The target was a DUF4783 domain-containing protein from Bacteroidales.

Target sequence: MYNFLKITCLLLPLLVCGRLSAQSQNPERLDVFTPISKYIVSGDAECLSAWFDENLDLSVIAQEGNASRNQAKRIIKAFFSSYTPRDFTITHTAEKANMKYALGNLSAGGENFTVTIFITTKGDGYKIQQFKIEKM

Starting nanobody, numbered sequentially like the target: QVQLVESGGGLVQAGGSLRLSCGASGTIHNIIFMGWYRQASGKQRELVASILSDGSMKYADSVKGRFTISRDNAKNTVYLQMNSLKPEDTAVYYCKAEELRGYRINSYWGQGTQVTVSS

Computed backbone of the complex, before any changes:
Amino acid sequence: MYNFLKITCLLLPLLVCGRLSAQSQNPERLDVFTPISKYIVSGDAECLSAWFDENLDLSVIAQEGNASRNQAKRIIKAFFSSYTPRDFTITHTAEKANMKYALGNLSAGGENFTVTIFITTKGDGYKIQQFKIEKM
Amino acid sequence: QVQLVESGGGLVQAGGSLRLSCGASGTIHNIIFMGWYRQASGKQRELVASILSDGSMKYADSVKGRFTISRDNAKNTVYLQMNSLKPEDTAVYYCKAEELRGYRINSYWGQGTQVTVSS
């Protein structure tokens, strides 16, 4: 009987990775970047990719192009394997209508990177339309 | 096609001042971020100062109280006033702008301007 409760509690973290920013009180003040930042600093390409649109503009160390969510996940996973994240701090945000922008600093694998994240409202929530990692 | 152009760099003695300017060679419509970065020889590029479209500003701890960022909205030009310069401020200074155009962010970098502070 308690085994179902324990299993349910253990599964909640996995469900949360697919259901971000449920606590928003104001659309203009929705903090989608807190959960995204957590997945970046933990190197969690699986949970990060749940924020990707079906197709997005992806740029990783000058390798750029439009990518499917699954292609982007594989590229980002390879990046996190090569450059293990240590710290990620969002330094700037901007919002306009249904769009959100963030610029952040990533320390990974002994290198520093600038990360650009651009999000729009699409159908059932916010989705990343552009994701860029530039070496500093 | 748009290119940022920095100017105002040069050689100055410690304790001196310089004013950097960054302008665009073309039209940028909706700039949401403008910032100054610097790269000292053998080091990685770092953010020095930035200004957002709402006017909020940020500075690296190493330059607070000495450097001032400002923007002329009519000209879409950003300035960096650098006072009380130290030899440690010697670097190539780069301007960055991010433009929101439709549903896309376009990023622009300048070519850089050298600042050298002699002791």

All structures and effects described here were computationally predicted rather than measured.

## Mutant 1

For binding to the target, Ile32 to Thr, Phe33 to Tyr and Leu52 to Val were together predicted to be highly detrimental. In the starting binder, the first incumbent, CDR1's Ile32 lay against target Tyr101 and Phe33 against target His92 and Leu103, while CDR2's Leu52 also met His92. The mutant could not be placed reliably, so its contacts offered no explanation.

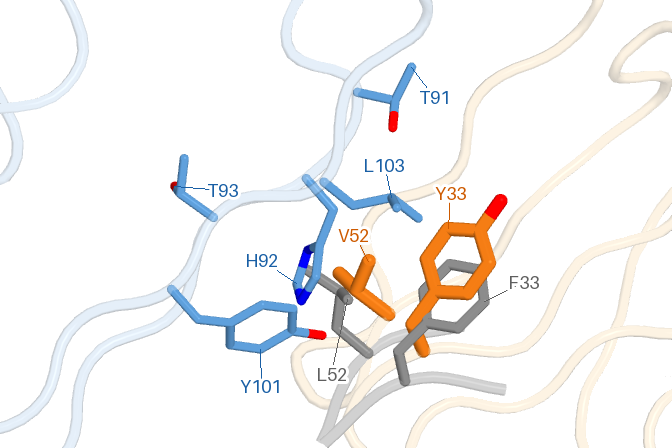
Phe33 to Tyr and Leu52 to Val near target His92, Tyr101 and Leu103, with old side chains gray, new ones orange and target residues blue. Dashes in these pictures mark polar contacts in a single prediction; the discussion ignores those that don't recur across predictions.

## Mutant 2

Grafting Lys58 to Thr, Arg104 to Leu and Ile105 to His onto the incumbent greatly loosened its predicted grip. CDR2's Lys58 had hydrogen-bonded to the backbone of target Thr91. In CDR3, Arg104 had formed a salt bridge with target Asp57, and Ile105 had rested on target Tyr101 and Phe118. No dependable pose emerged, but leucine could not have supplied that salt bridge.

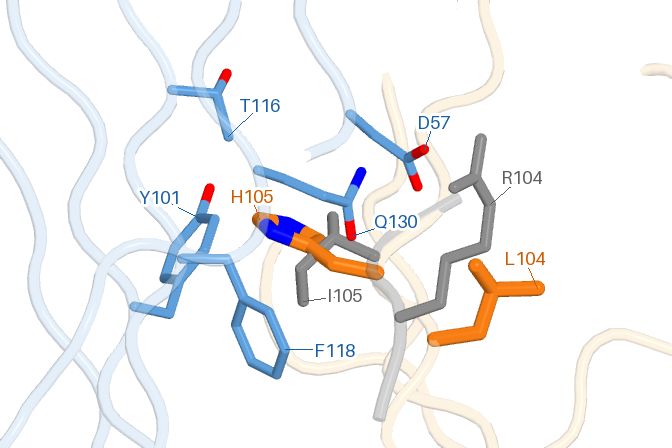
Ile105 to His and Arg104 to Leu, overlaid on the incumbent's pose near target Asp57, Tyr101 and Phe118.

## Mutant 3

In this binder, Ser50 to Thr, Tyr103 to Leu and Ile105 to Tyr sharply reduced predicted binding. CDR2's Ser50 had hydrogen-bonded to target His92, and CDR3's Tyr103 had leaned on target Met99. A ring at binder position 105 may have fitted poorly against the target's aromatics, although the uncertain pose left this untested.

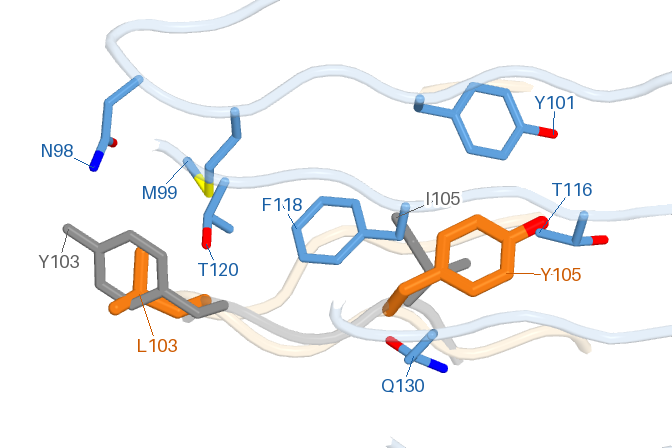
Ile105 to Tyr and Tyr103 to Leu, overlaid on the incumbent's pose near target Met99, Tyr101 and Phe118.

## Mutant 4

With Ile32 to Val, Glu98 to Trp and Tyr103 to Arg, predicted binding came out much weaker than the incumbent's. Binder Ile32 and CDR3's Glu98 had both contacted target Tyr101, the glutamate through a hydrogen bond, while binder Tyr103 had met target Met99. The mutant found no convincing position, and no single mutation could be blamed.

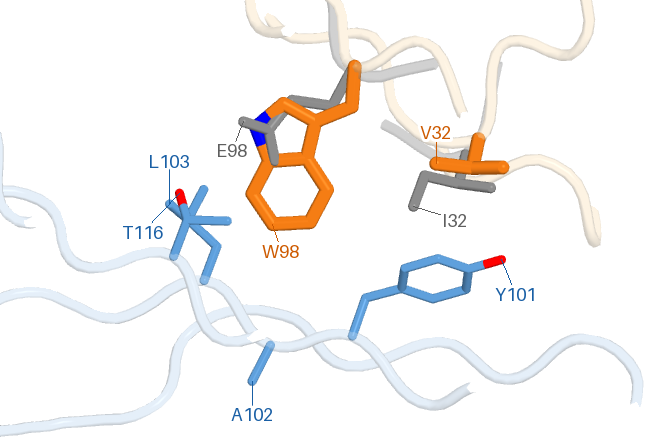
Glu98 to Trp and Ile32 to Val near target Tyr101, Leu103 and Thr116.

## Mutant 5

The modeling suggested that Ile32 to Val, Gly102 to Asn and Arg104 to Asn loosened binding considerably. CDR3's Gly102 had only grazed target Met99. The other mutations shortened a side chain lying on target Tyr101 and removed the charge facing target Asp57. Either might have mattered, but the pose was again unreliable.

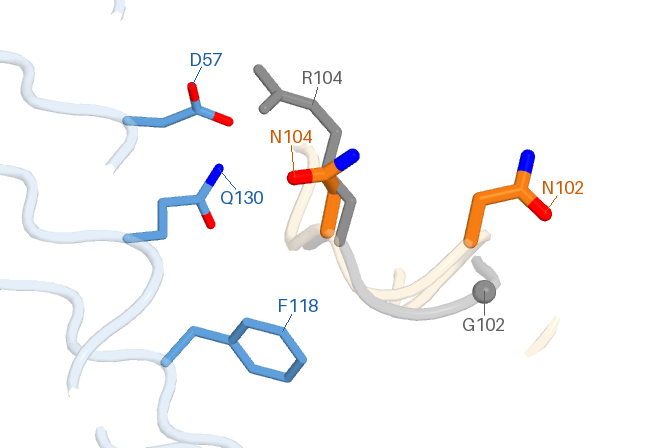
Arg104 to Asn and Gly102 to Asn near target Asp57, Phe118 and Gln130.

## Mutant 6

Once Phe33 to Tyr was introduced alone, the predicted interaction weakened. The ring still met target His92 and Leu103 and now reached target Tyr101, while binder Lys58 gained contact with His92. These additions did not explain the decline. Possibly the new hydroxyl was costly to bury.

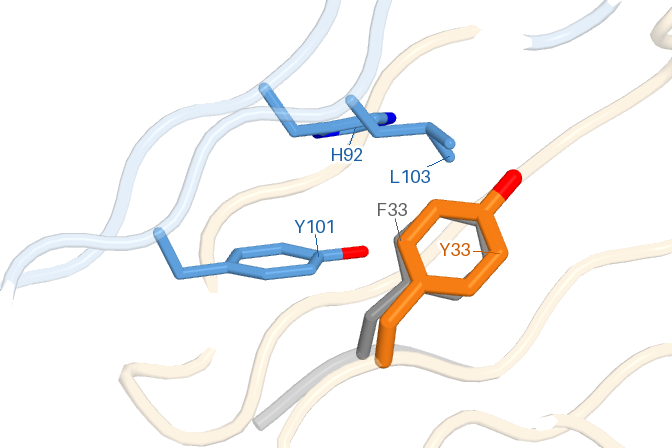
Phe33 to Tyr beside target His92, Tyr101 and Leu103.

## Mutant 7

For binding to the target, Leu52 to Gly was predicted to be beneficial. The leucine had pressed against target His92, which glycine scarcely reached, and binder Ser50 also lost its hold on that histidine. In exchange, the backbone of binder Ile32 hydrogen-bonded to His92. In the binder's framework, Tyr37 met target Met136 and Gln44 bonded to the backbone of target Gly110. Removing bulk probably let the surfaces settle together more comfortably. This mutant became the incumbent.

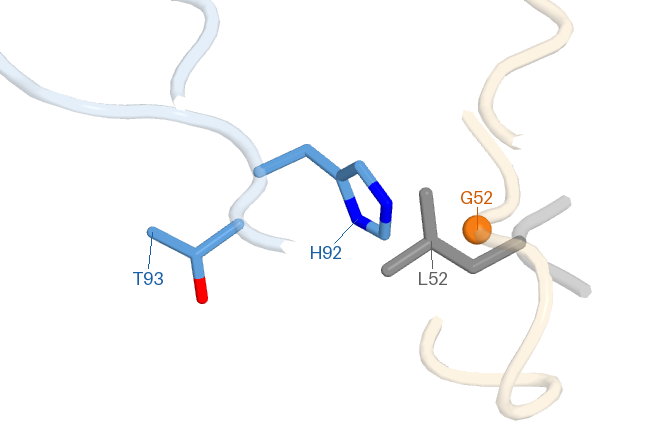
Leu52 to Gly beside target His92 and Thr93.

## Mutant 8

Grafting Ser53 to Glu onto the incumbent loosened its predicted grip. This CDR2 serine had only brushed target His92 and Ala94. Glutamate formed a salt bridge with target Lys96, but binder Leu47 lost contact with target Thr91, as did binder Ile105 with target Thr116. The new charge pair apparently did not repay the lost packing.

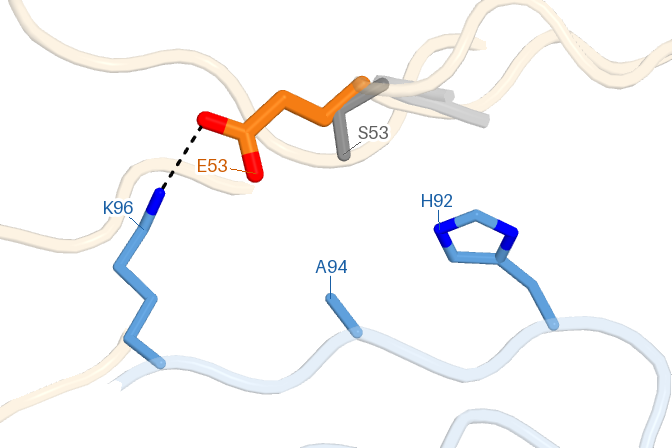
Ser53 to Glu near target His92, Ala94 and Lys96.

## Mutant 9

In this binder, Met57 to Thr, Glu98 to Trp and Gly102 to Arg boosted predicted binding. Binder Glu98 had hydrogen-bonded to target Tyr101 and Thr116, whereas tryptophan lay against target Leu103. Binder Phe33 extended its contacts to target Thr93, Ala94 and Tyr101, although binder Ile32 lost its bond to target His92. The new Thr57 in CDR2 and Arg102 in CDR3 hardly met the target.

Better hydrophobic packing was a plausible cause, but the tryptophan was never tested alone and had also appeared in mutant 4. All three mutations passed into the new incumbent.

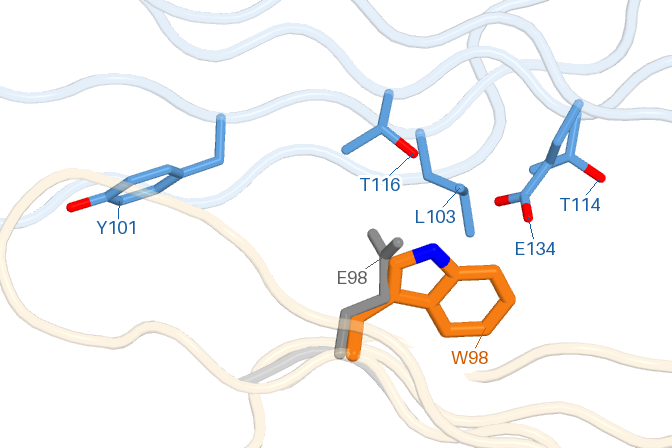
Glu98 to Trp near target Tyr101, Leu103 and Thr116.

## Mutant 10

With Phe33 to Ser, Trp98 to Ile and Ser107 to Asp, predicted binding fell far below the incumbent's. The mutations removed both binder rings covering target Leu103 and added an acid in CDR3, where serine had skimmed target Lys132 and Glu134. Lost packing or repulsion from Glu134 could have contributed, but no trustworthy pose distinguished them.

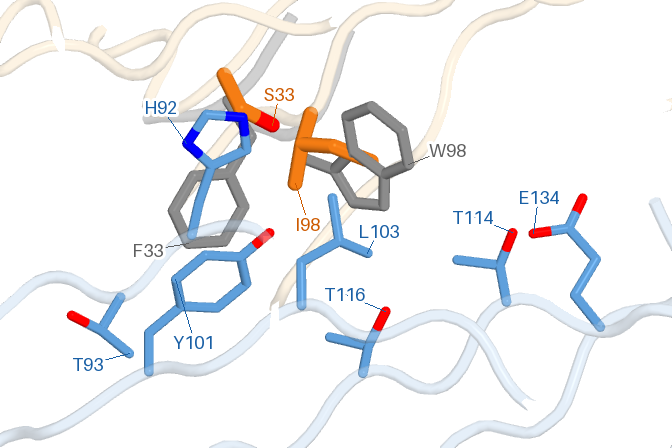
Phe33 to Ser and Trp98 to Ile near target His92, Tyr101 and Leu103.

## Mutant 11

The modeled complex suggested that Gly52 to His loosened binding markedly. In the incumbent, the glycine backbone hydrogen-bonded to target His92. Histidine instead packed against target His92 and Ala94 and bonded to the backbone of target Thr93. Meanwhile, binder Ile32 and Phe33 both lost target Tyr101, suggesting that bulk at position 52 pushed CDR1 out of place.

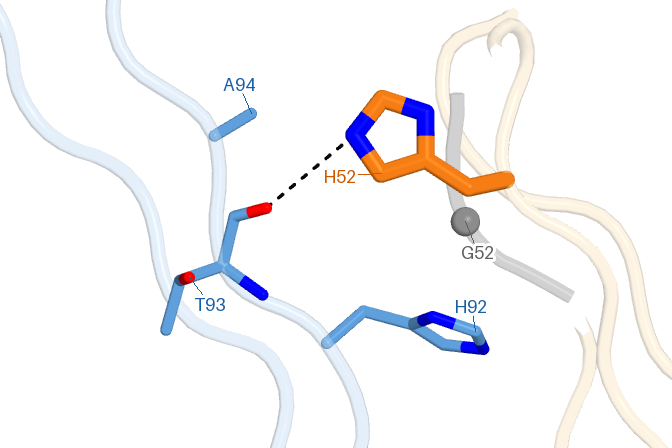
Gly52 to His beside target His92, Thr93 and Ala94.

## Mutant 12

Once Ile51 to Thr, Gly52 to Tyr and Asp54 to Glu were introduced into CDR2, the predicted interaction weakened greatly. Binder Tyr52 lay against target His92 and Glu54 hydrogen-bonded to it, but the backbone bonds from positions 51 and 52 disappeared. The binder shifted, and its Phe33 lost target His92, Thr93 and Ala94. Crowding at position 52 was again a likely contributor.

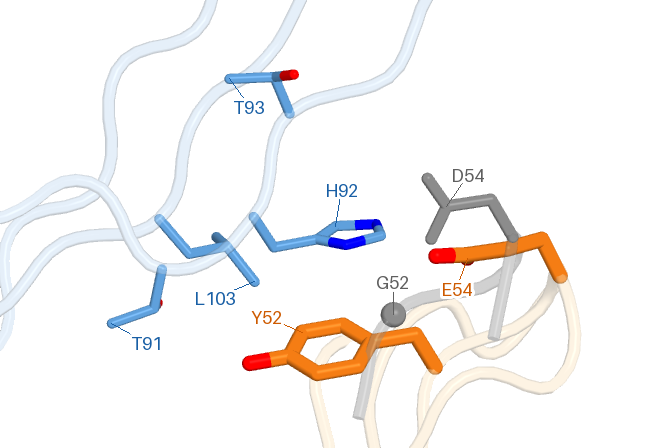
Gly52 to Tyr and Asp54 to Glu near target His92, Thr93 and Leu103.

## Mutant 13

For binding to the target, Lys96 to Asn was predicted to be detrimental. This CDR3 lysine had formed a salt bridge with target Glu134, whereas the shorter, uncharged asparagine made no lasting contact. New contacts, including a hydrogen bond from binder Ser107 to Glu134, apparently could not replace the charge pair.

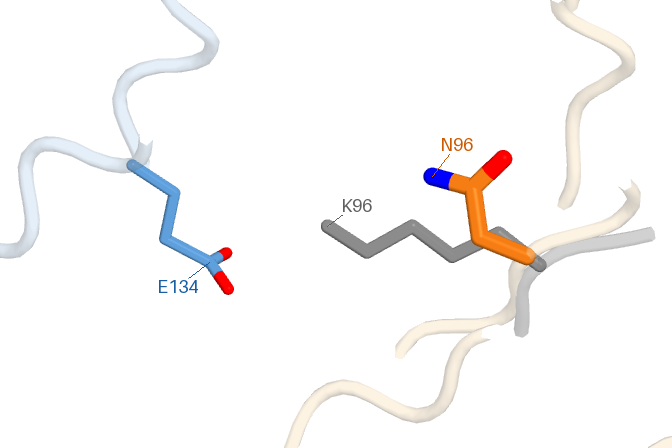
Lys96 to Asn opposite target Glu134.

## Mutant 14

Grafting Ser50 to Thr, Arg104 to Lys and Ser107 to Ala onto the incumbent left its predicted grip essentially unchanged. Threonine preserved serine's hydrogen bonding to target His92, lysine kept the salt bridge with target Asp57, and position 107 remained peripheral. Retaining the hydroxyl and charge probably explained the tolerance. The incumbent was kept.

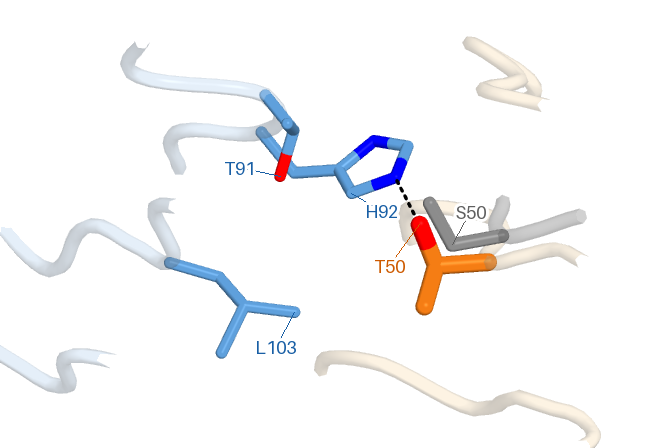
Ser50 to Thr near target Thr91, His92 and Leu103.

## Mutant 15

In this binder, Phe33 to Ala, Ser56 to Lys and Lys96 to Arg scarcely altered predicted binding. Alanine gave up the ring's broad packing, and CDR2's Ser56 lost its hydrogen bond to target His92 on becoming lysine. However, arginine kept the salt bridge with target Glu134 and added a bond to target Thr114, while binder Leu100 and Ile105 gained contact with target Phe118. Gains may have offset losses, and the incumbent stayed.

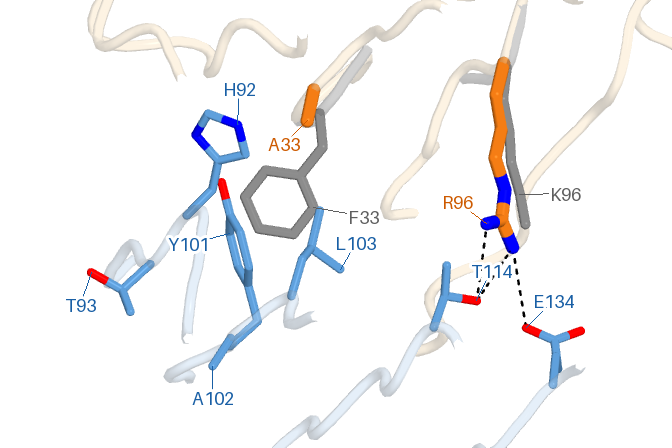
Phe33 to Ala and Lys96 to Arg near target His92, Leu103, Thr114 and Glu134.

## Mutant 16

With Phe33 to Tyr, Gly52 to Lys and Ile105 to Val, predicted binding came out far weaker than the incumbent's. Valine retained isoleucine's contacts, but tyrosine kept only target His92 and Leu103 from phenylalanine's wider patch. Lysine lay against His92, and binder positions 50, 51 and 52 all lost hydrogen bonding to it. This fitted the earlier single mutations at positions 33 and 52.

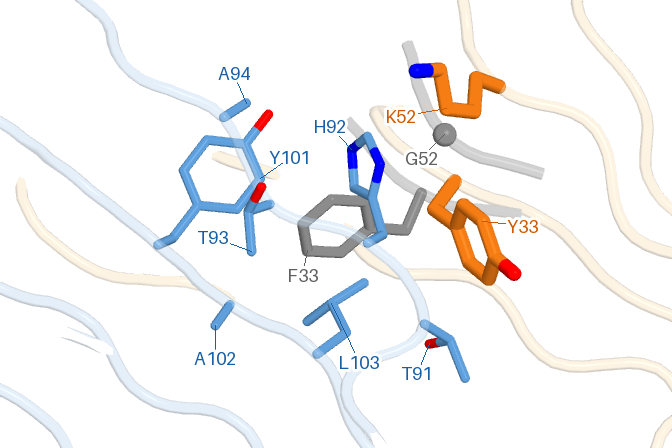
Phe33 to Tyr and Gly52 to Lys near target His92, Tyr101 and Leu103.

## The final design

Mutant 9 was the best overall, carrying Leu52 to Gly, Met57 to Thr, Glu98 to Trp and Gly102 to Arg. Its interface was confidently modeled, and its predicted binding far exceeded the starting binder's.

Final sequence: QVQLVESGGGLVQAGGSLRLSCGASGTIHNIIFMGWYRQASGKQRELVASIGSDGSTKYADSVKGRFTISRDNAKNTVYLQMNSLKPEDTAVYYCKAWELRRYRINSYWGQGTQVTVSS

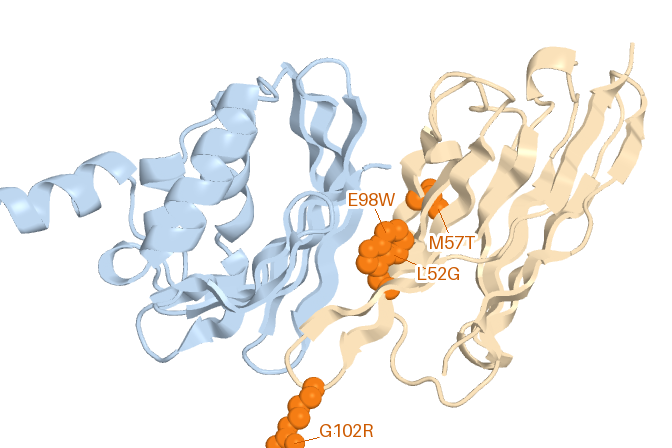
The final complex, with the target pale blue, the binder pale orange and side chains differing from the start as orange spheres.

## What the target wanted

The predictions favored a close approach to target His92, with glycine at binder position 52, backbone hydrogen bonds from positions 50 to 52, and a small hydroxyl side chain at 50. Around target Tyr101 and Leu103, they favored hydrophobic cover from binder Ile32, Phe33, Trp98, Leu100 and Ile105, although Phe33 proved dispensable in one combination. They also favored lysine or arginine at binder position 96, facing target Glu134, and at 104, facing target Asp57, though the latter was varied only alongside other mutations.

In the binder, the predictions argued against bulk at 52, tyrosine at 33, glutamate at 53 and loss of either positive charge. Rings at 105 were also suspect, on weaker evidence. A new contact was no guarantee of better predicted binding, particularly when it came at the expense of existing packing.